Q: What is the target?

A: It is a thioredoxin family protein from Mycoplasma, and the binder is a nanobody. Every structure and effect described here is computed rather than measured, with outcomes resting on how a structure prediction model rates the interface.

Q: Here is the target sequence: MFKQMSWKDAQAVIEKNPADHLLFLNFTTSWCGDCKMMKPIVESVANEYEHNSKITFINIDAEEAKLFREHDNKWKILKVPTMLLLQGSEILERGYEYMPTQILSNWISKKIS

And here is the starting nanobody: EVQLVESGGGLVQPGGSLTLSCAASGFTSDDNVMAWYRQAPGKKRELVAGINSDGDAPYMDSVKGRFTISRDNAKNSVYLQMNSLRAEDTAVYYCATLIRRGGEHHLVWGQGTLVTVSS

Co-folded model of the target and the binder:
């Protein structure tokens, strides 16, 4: 299941994340209609892995984080939703807007086995 | 280079129907993802419906039961059947596909086709 975190708390999790542990980050905003459409998709991916201790799913408000449309950083949250897969602190995959379940699940399956 | 060409837009009365078509060329998708977006005057472009290679098709709430997305993989084409059209469906409709470059996944857009629903 997705954990809703402030950006400060999410940053602490990322900094402490073990090198072989995956983080799936979903950046959204409260006004985002595309985020509403994507919510069941990202939740379906999270449910697929809900008993897997090798991955954690985190939802972050991109405006609270002050990252929405900010270019001078590594996160590149240029559109909402933005989905990121991290291993340790390294960004492995970044997707913008519509991402179907099968693509997101494939990101994870390629790394978790 | 990916190119998307939309067609089928036009003027229609409320309650009417239209079918939008989109042909993709030069395309090599990771997973053959296609989508329809729309942009009404003064509003941001928003996802209307998507479809992947497995046929899963999310829809925005206001179009569920009225619009149907479908695909023809042999022709690299996607269609949007729009029934029971309402004035609020007036927008430029854009076809989009997903491309992957270096671990980033982006939508590429067509030029759009105008749908006007007017009594």

Numbering each chain sequentially, where is the site?

A: It centres on a target strand, E90 to Y96, and the following loop, E97 to P100. Nearby helices contribute D34, M37, I41, Q102, I103, W107 and K110.

Q: The first trial is V33T, in the binder's CDR1. How does it fare?

A: It ranks better and becomes the baseline, the design that further substitutions build on. Threonine rests against target Y98 and P100 as valine does, adding a hydroxyl to a similar shape. Binder H105 gains contact with target I103 but loses hydrogen bonds to E93 and W107, so the contacts offer no clear explanation.

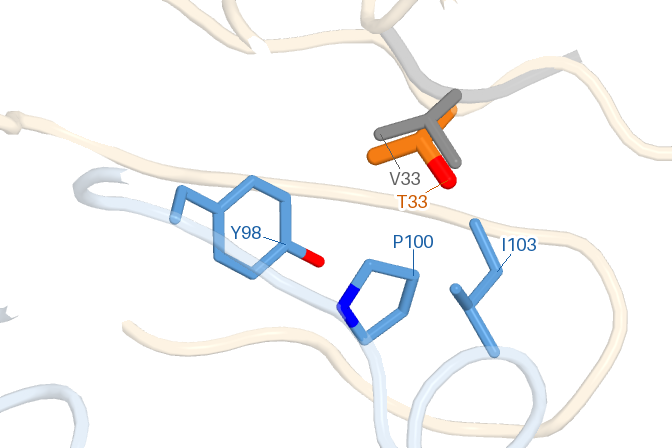
V33T, with the old side chain gray, the new one orange, and target Y98, P100 and I103 blue. Here and below, any dashes link polar atoms that lie close in one sampled model; the text follows the consensus of the predictions, so the two can differ.

Q: What about T33Y?

A: That design is far less likely to bind, by the model, so T33 stays. Threonine fits against target Y98 and P100, whereas with tyrosine the nanobody cannot be placed reliably. The ring is probably too large for the space.

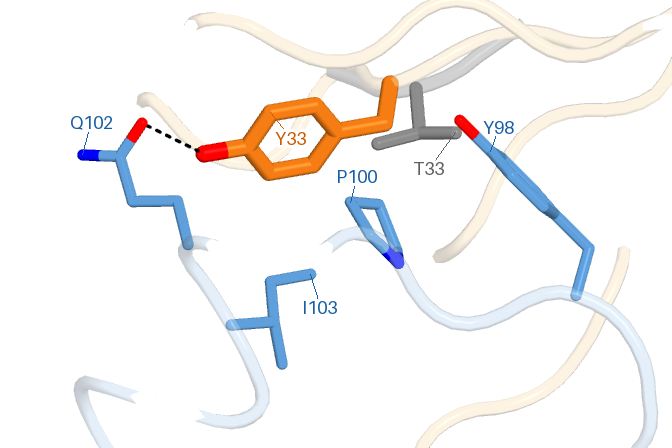
T33Y beside target Y98, P100, Q102 and I103.

Q: And E104D, in CDR3?

A: It ranks better and is carried forward. The shorter acid keeps the salt bridge to target R94 and lies against that residue instead of Y96. A snugger pairing may help, although binder G103 loses its backbone hydrogen bond to target R94.

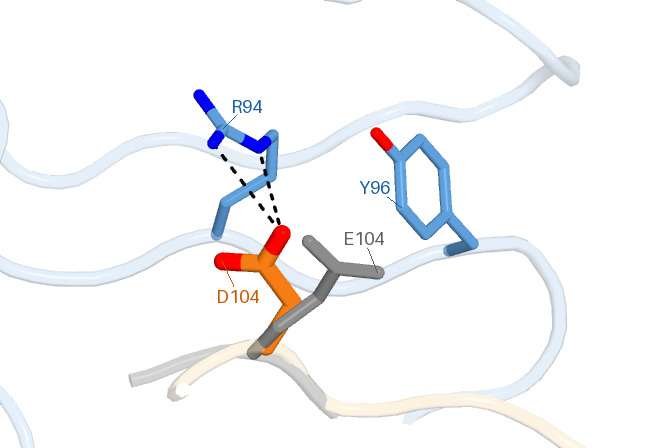
E104D with target R94 and Y96.

Q: What does L98K do in the same loop?

A: The ranking is about the same, and the baseline keeps leucine. Nonpolar contact with target M99 gives way to hydrogen bonds with the backbone of Y96 and Y98, while binder H105 regains its bond to target W107. The gains and losses may cancel.

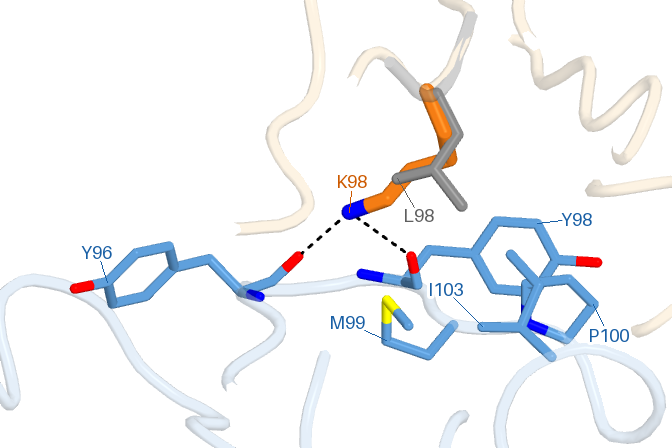
L98K among target Y96, Y98, M99, P100 and I103.

Q: How does G103R compare?

A: Binding is more likely, by the model, making this the new baseline. Glycine only grazes target E93. Arginine lies along target I91 and L92, hydrogen-bonds to the I91 backbone and restores backbone pairing with R94, which seems to outweigh the nearness of R94's positive charge. Elsewhere, binder D30 meets target I103, the backbone of binder I51 bonds to target Y98, and binder D61 forms a salt bridge with target K36.

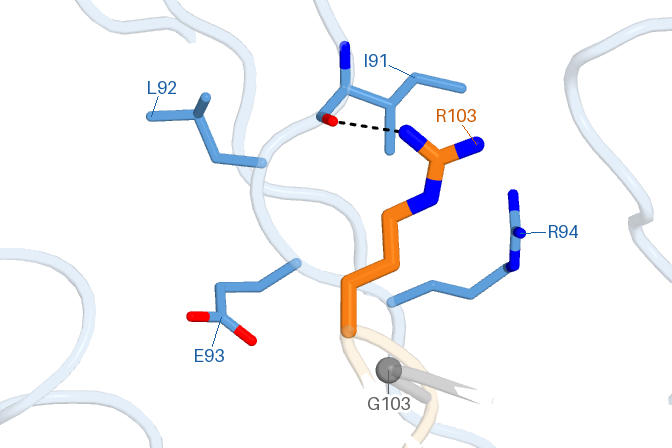
G103R alongside target I91, L92, E93 and R94.

Q: What happens with H105K?

A: It ranks far worse and is dropped. Histidine hydrogen-bonds to target E93 and W107, nestles against M99 and W107, and pairs its backbone with R94 and Y96. Lysine leaves the model without a dependable arrangement, suggesting that a flexible, charged chain cannot replace a ring that both fills space and forms hydrogen bonds.

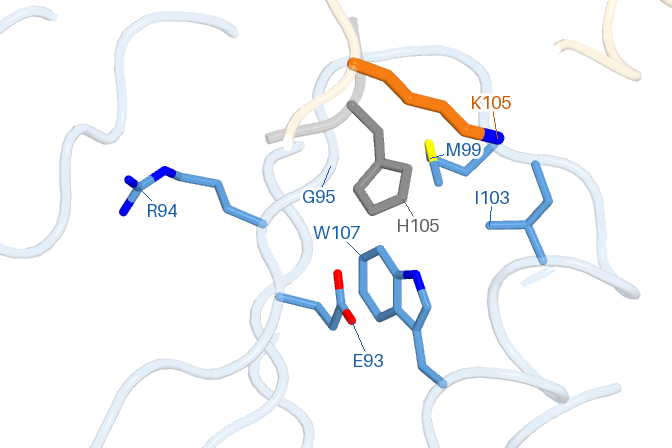
H105K laid onto the earlier design's pose, with target E93, R94, M99 and W107.

Q: In CDR2, what comes of I51M?

A: There is little change in rank, so isoleucine remains. Its backbone hydrogen bond to target Y98 fades to a glancing contact with methionine, and the bridge from binder D61 to target K36 disappears. Neither interaction appears essential.

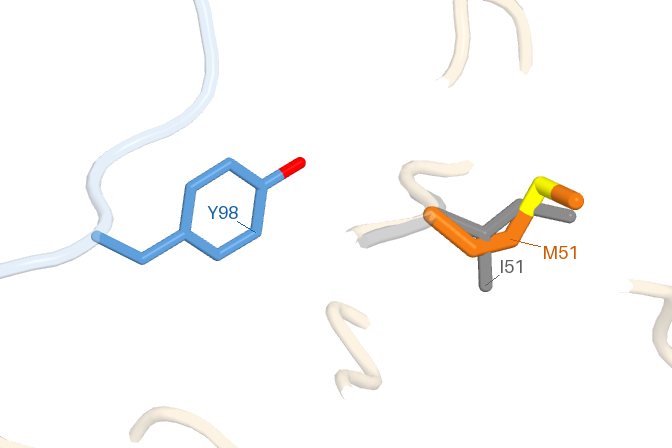
I51M near target Y98.

Q: And L107F, back in CDR3?

A: This one ranks worse and is set aside. Leucine only brushes target E97 and Y98. Phenylalanine presses on Y98, but binder A35 and I51 lose their contacts with that tyrosine, so the ring may disturb how it is seated.

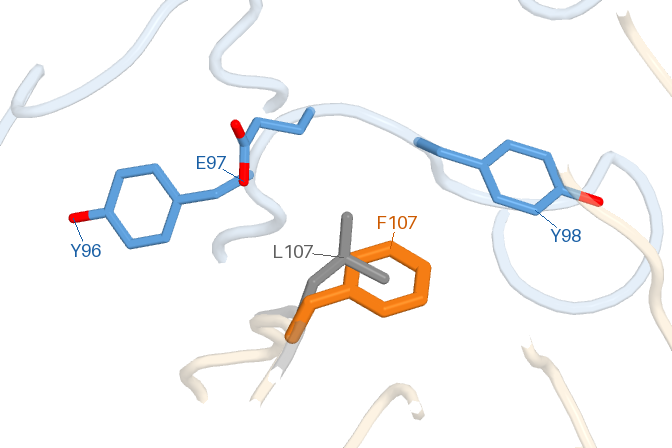
L107F beside target Y96, E97 and Y98.

Q: How does Y59V, in CDR2, turn out?

A: It ranks about level with the baseline, which stands. Both side chains merely skim target M37, so the aromatic ring seems to add little to the interface.

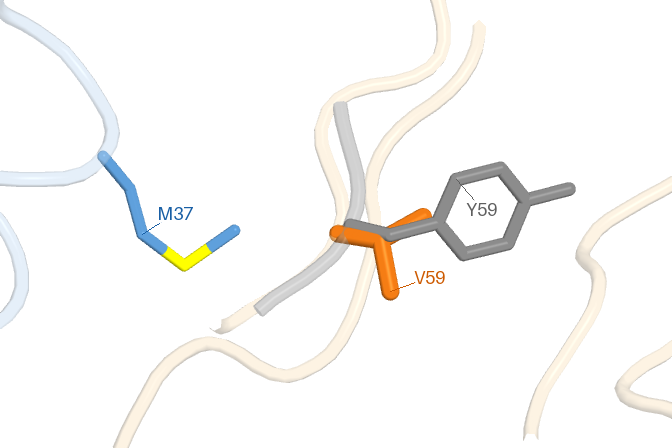
Y59V near target M37.

Q: What about D31T, in CDR1?

A: The design is about as likely to bind, by the model, and D31 is retained. Aspartate leans on target I103, while threonine has no consistent partner, and binder I51 loses its bond to target Y98. These contacts look dispensable.

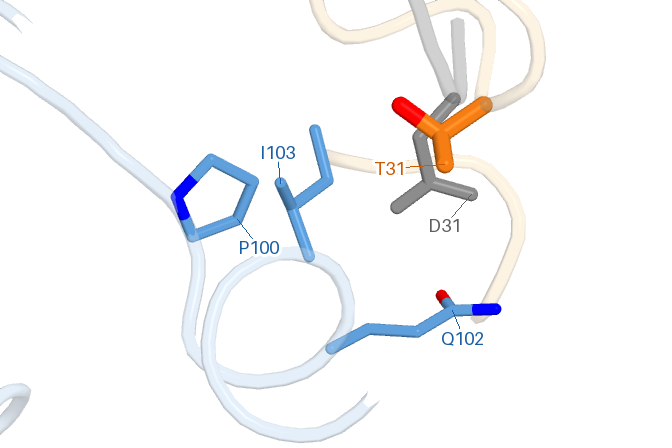
D31T with target P100, Q102 and I103.

Q: What if N52F in CDR2 and L98I in CDR3 come together?

A: The pair ranks far worse, and neither is kept. Binder position 52 shifts from target P100 to Q102 and I103, while position 98 extends from target M99 to touch P100 and I103 too. Binder D30, I51 and M60 lose their respective contacts with target I103, Y98 and M37. Crowding is plausible, but neither substitution can be blamed alone.

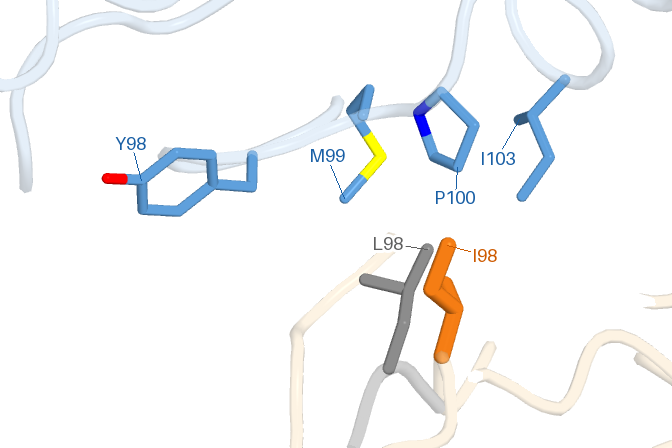
L98I among target Y98, M99, P100 and I103.

Q: And D30E in CDR1 together with D104E in CDR3?

A: This pair ranks better, and both enter the baseline. Binder E30 rests on target I103 as aspartate does. Binder position 104, glutamate once more, gives up its salt bridge to target R94 and only skirts R94 and Y96. The contacts do not explain the gain, and the trial cannot divide the credit.

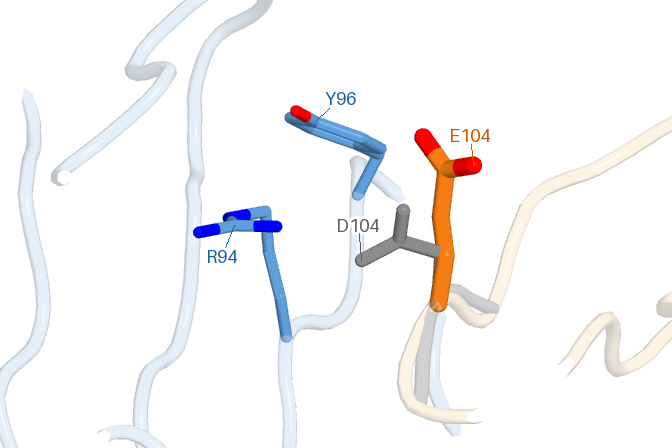
D104E with target R94 and Y96.

Q: What is the effect of L107V?

A: Binding becomes far less likely, by the model, so leucine stays. Although leucine hardly meets target E97 and Y98, the valine variant has no trustworthy placement. Since phenylalanine also does worse, leucine's size and shape may matter, perhaps in supporting CDR3.

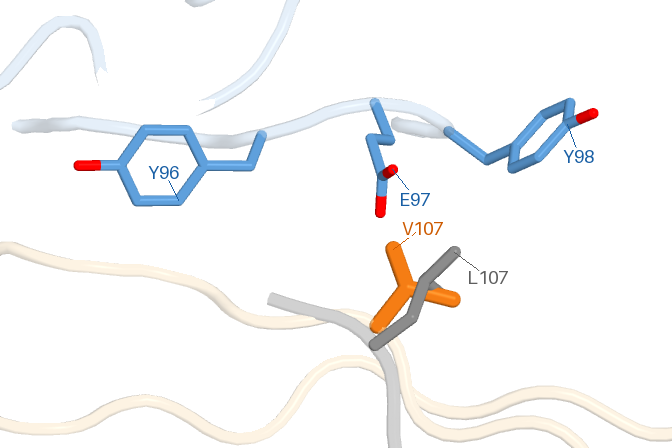
L107V beside target Y96, E97 and Y98.

Q: Where does R103Q rank?

A: About the same, and the baseline keeps arginine. Glutamine lacks the salt bridge that arginine now makes with target E90, but preserves the contact with L92 and the hydrogen bonds to the I91 and R94 backbones. The positive charge therefore seems optional.

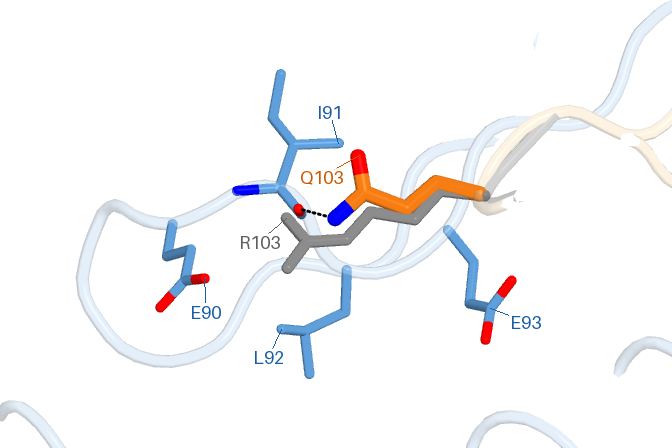
R103Q alongside target E90, I91, L92 and E93.

Q: What about P58H, in CDR2?

A: It ranks worse, leaving proline in place. Proline sits against target Y98, whereas histidine meets I41 instead. Binder M60 also loses touch with target M37, and binder K44 approaches the similarly charged target R69, suggesting an unfavorable shift of this face.

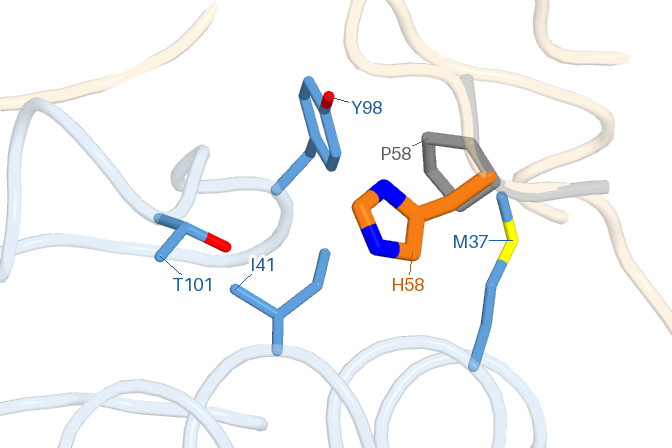
P58H with target M37, I41, Y98 and T101.

Q: And R103G?

A: By the model, that variant is less likely to bind, so arginine stays. Glycine makes only faint contact with target E93 and R94, giving up the interactions with E90, I91 and L92 and the R94 backbone pairing. Binder H105 also loses its bond to target E93, though it gains contact with I103, and binder R100 is no longer near the like charge of target K110. Given glutamine's result, a long polar side chain reaching the strand appears to be what counts.

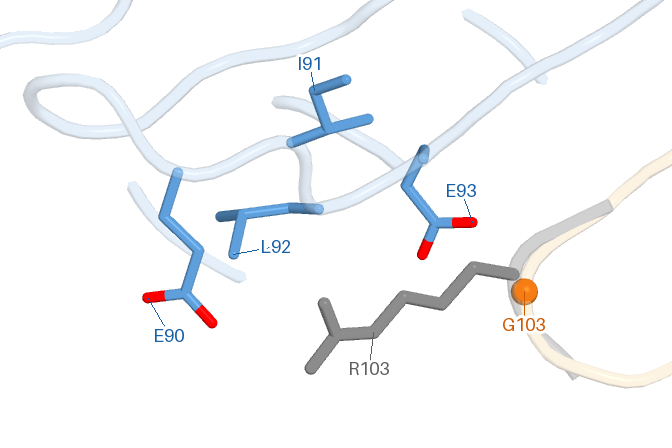
R103G alongside target E90, I91, L92 and E93.

Q: How do N52T and Y59H fare together in CDR2?

A: They rank far worse, and the baseline is unchanged. Threonine keeps asparagine's contact with target P100 and also touches and hydrogen-bonds to Q102. Histidine, like tyrosine, scarcely reaches target M37. These contacts do not account for the drop, and tolerance of valine at binder position 59 does not clear histidine.

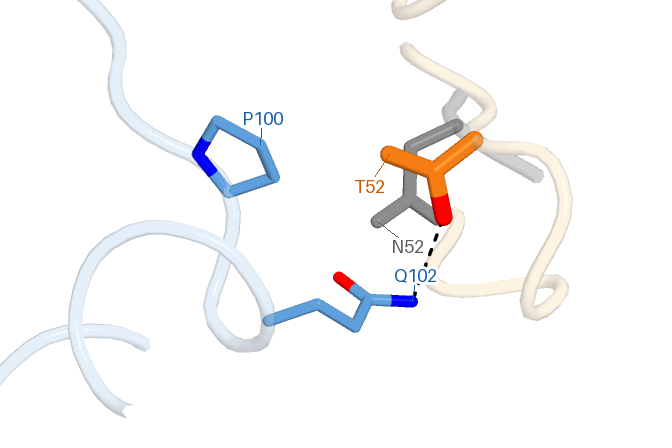
N52T beside target P100 and Q102.

Q: What does N52P do?

A: It ranks better and joins the baseline. Proline lies against target P100 just as asparagine does. Its compact nonpolar ring may suit that surface, or it may stiffen CDR2, though both explanations are inferences.

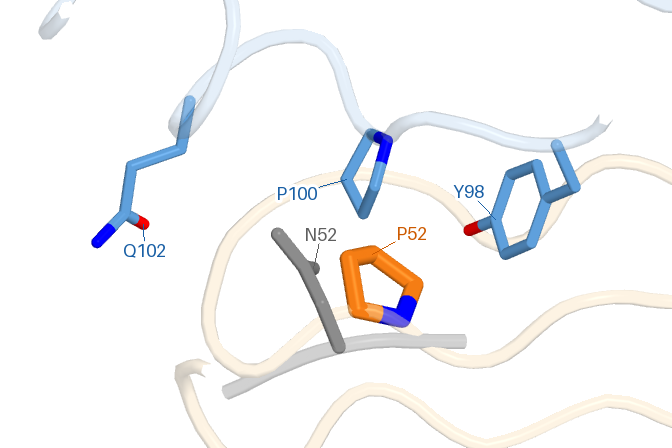
N52P beside target Y98, P100 and Q102.

Q: And T33V, in CDR1?

A: The ranking hardly moves, so threonine is kept. Both residues fit against target Y98 and P100. Threonine's earlier advantage apparently depends on the surrounding design, and small size may matter more than the hydroxyl.

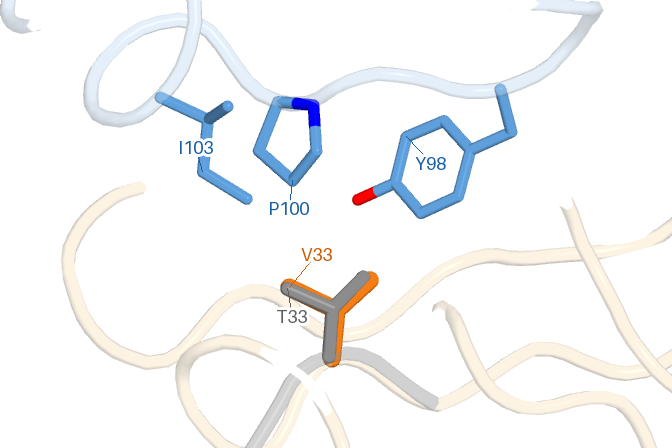
T33V with target Y98, P100 and I103.

Q: Which design ranks best overall?

A: The one carrying D30E, V33T, N52P and G103R ranks far better than the start and has a confidently predicted interface. Its sequence is: EVQLVESGGGLVQPGGSLTLSCAASGFTSEDNTMAWYRQAPGKKRELVAGIPSDGDAPYMDSVKGRFTISRDNAKNSVYLQMNSLRAEDTAVYYCATLIRRGREHHLVWGQGTLVTVSS

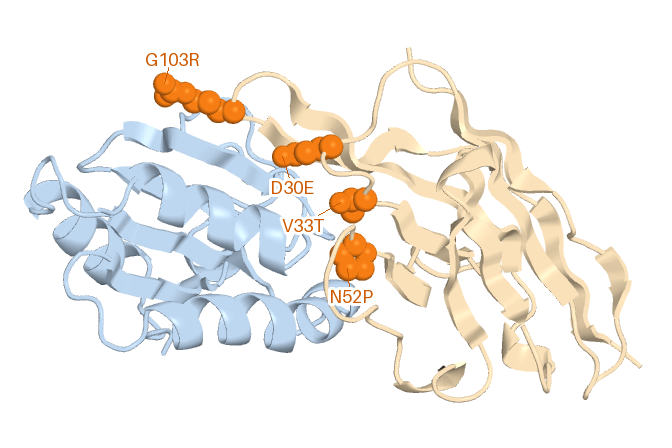
The whole final complex, with the target pale blue, the binder pale orange and side chains that differ from the start as orange spheres.

Q: So what does this target want from a binder?

A: The predictions favor a CDR3 that pairs its backbone with the target strand at R94 and Y96. They favor histidine at binder position 105, against target E93, M99 and W107, and a long polar residue, arginine or glutamine, at binder position 103 to reach target I91 and L92.

Around target Y98 and P100, they favor compact binder side chains: threonine or valine at 33, and proline at 52 and 58. Leucine is preferred at binder position 107 despite its slight contact. In the modelled complex, binder L47 and M60 also cover target M37, and binder E30 and D31 meet target I103.

The substitutions to avoid, by the model, are tyrosine at 33, histidine at 58, glycine at 103, lysine at 105, and phenylalanine or valine at 107, along with the pairs N52F with L98I and N52T with Y59H.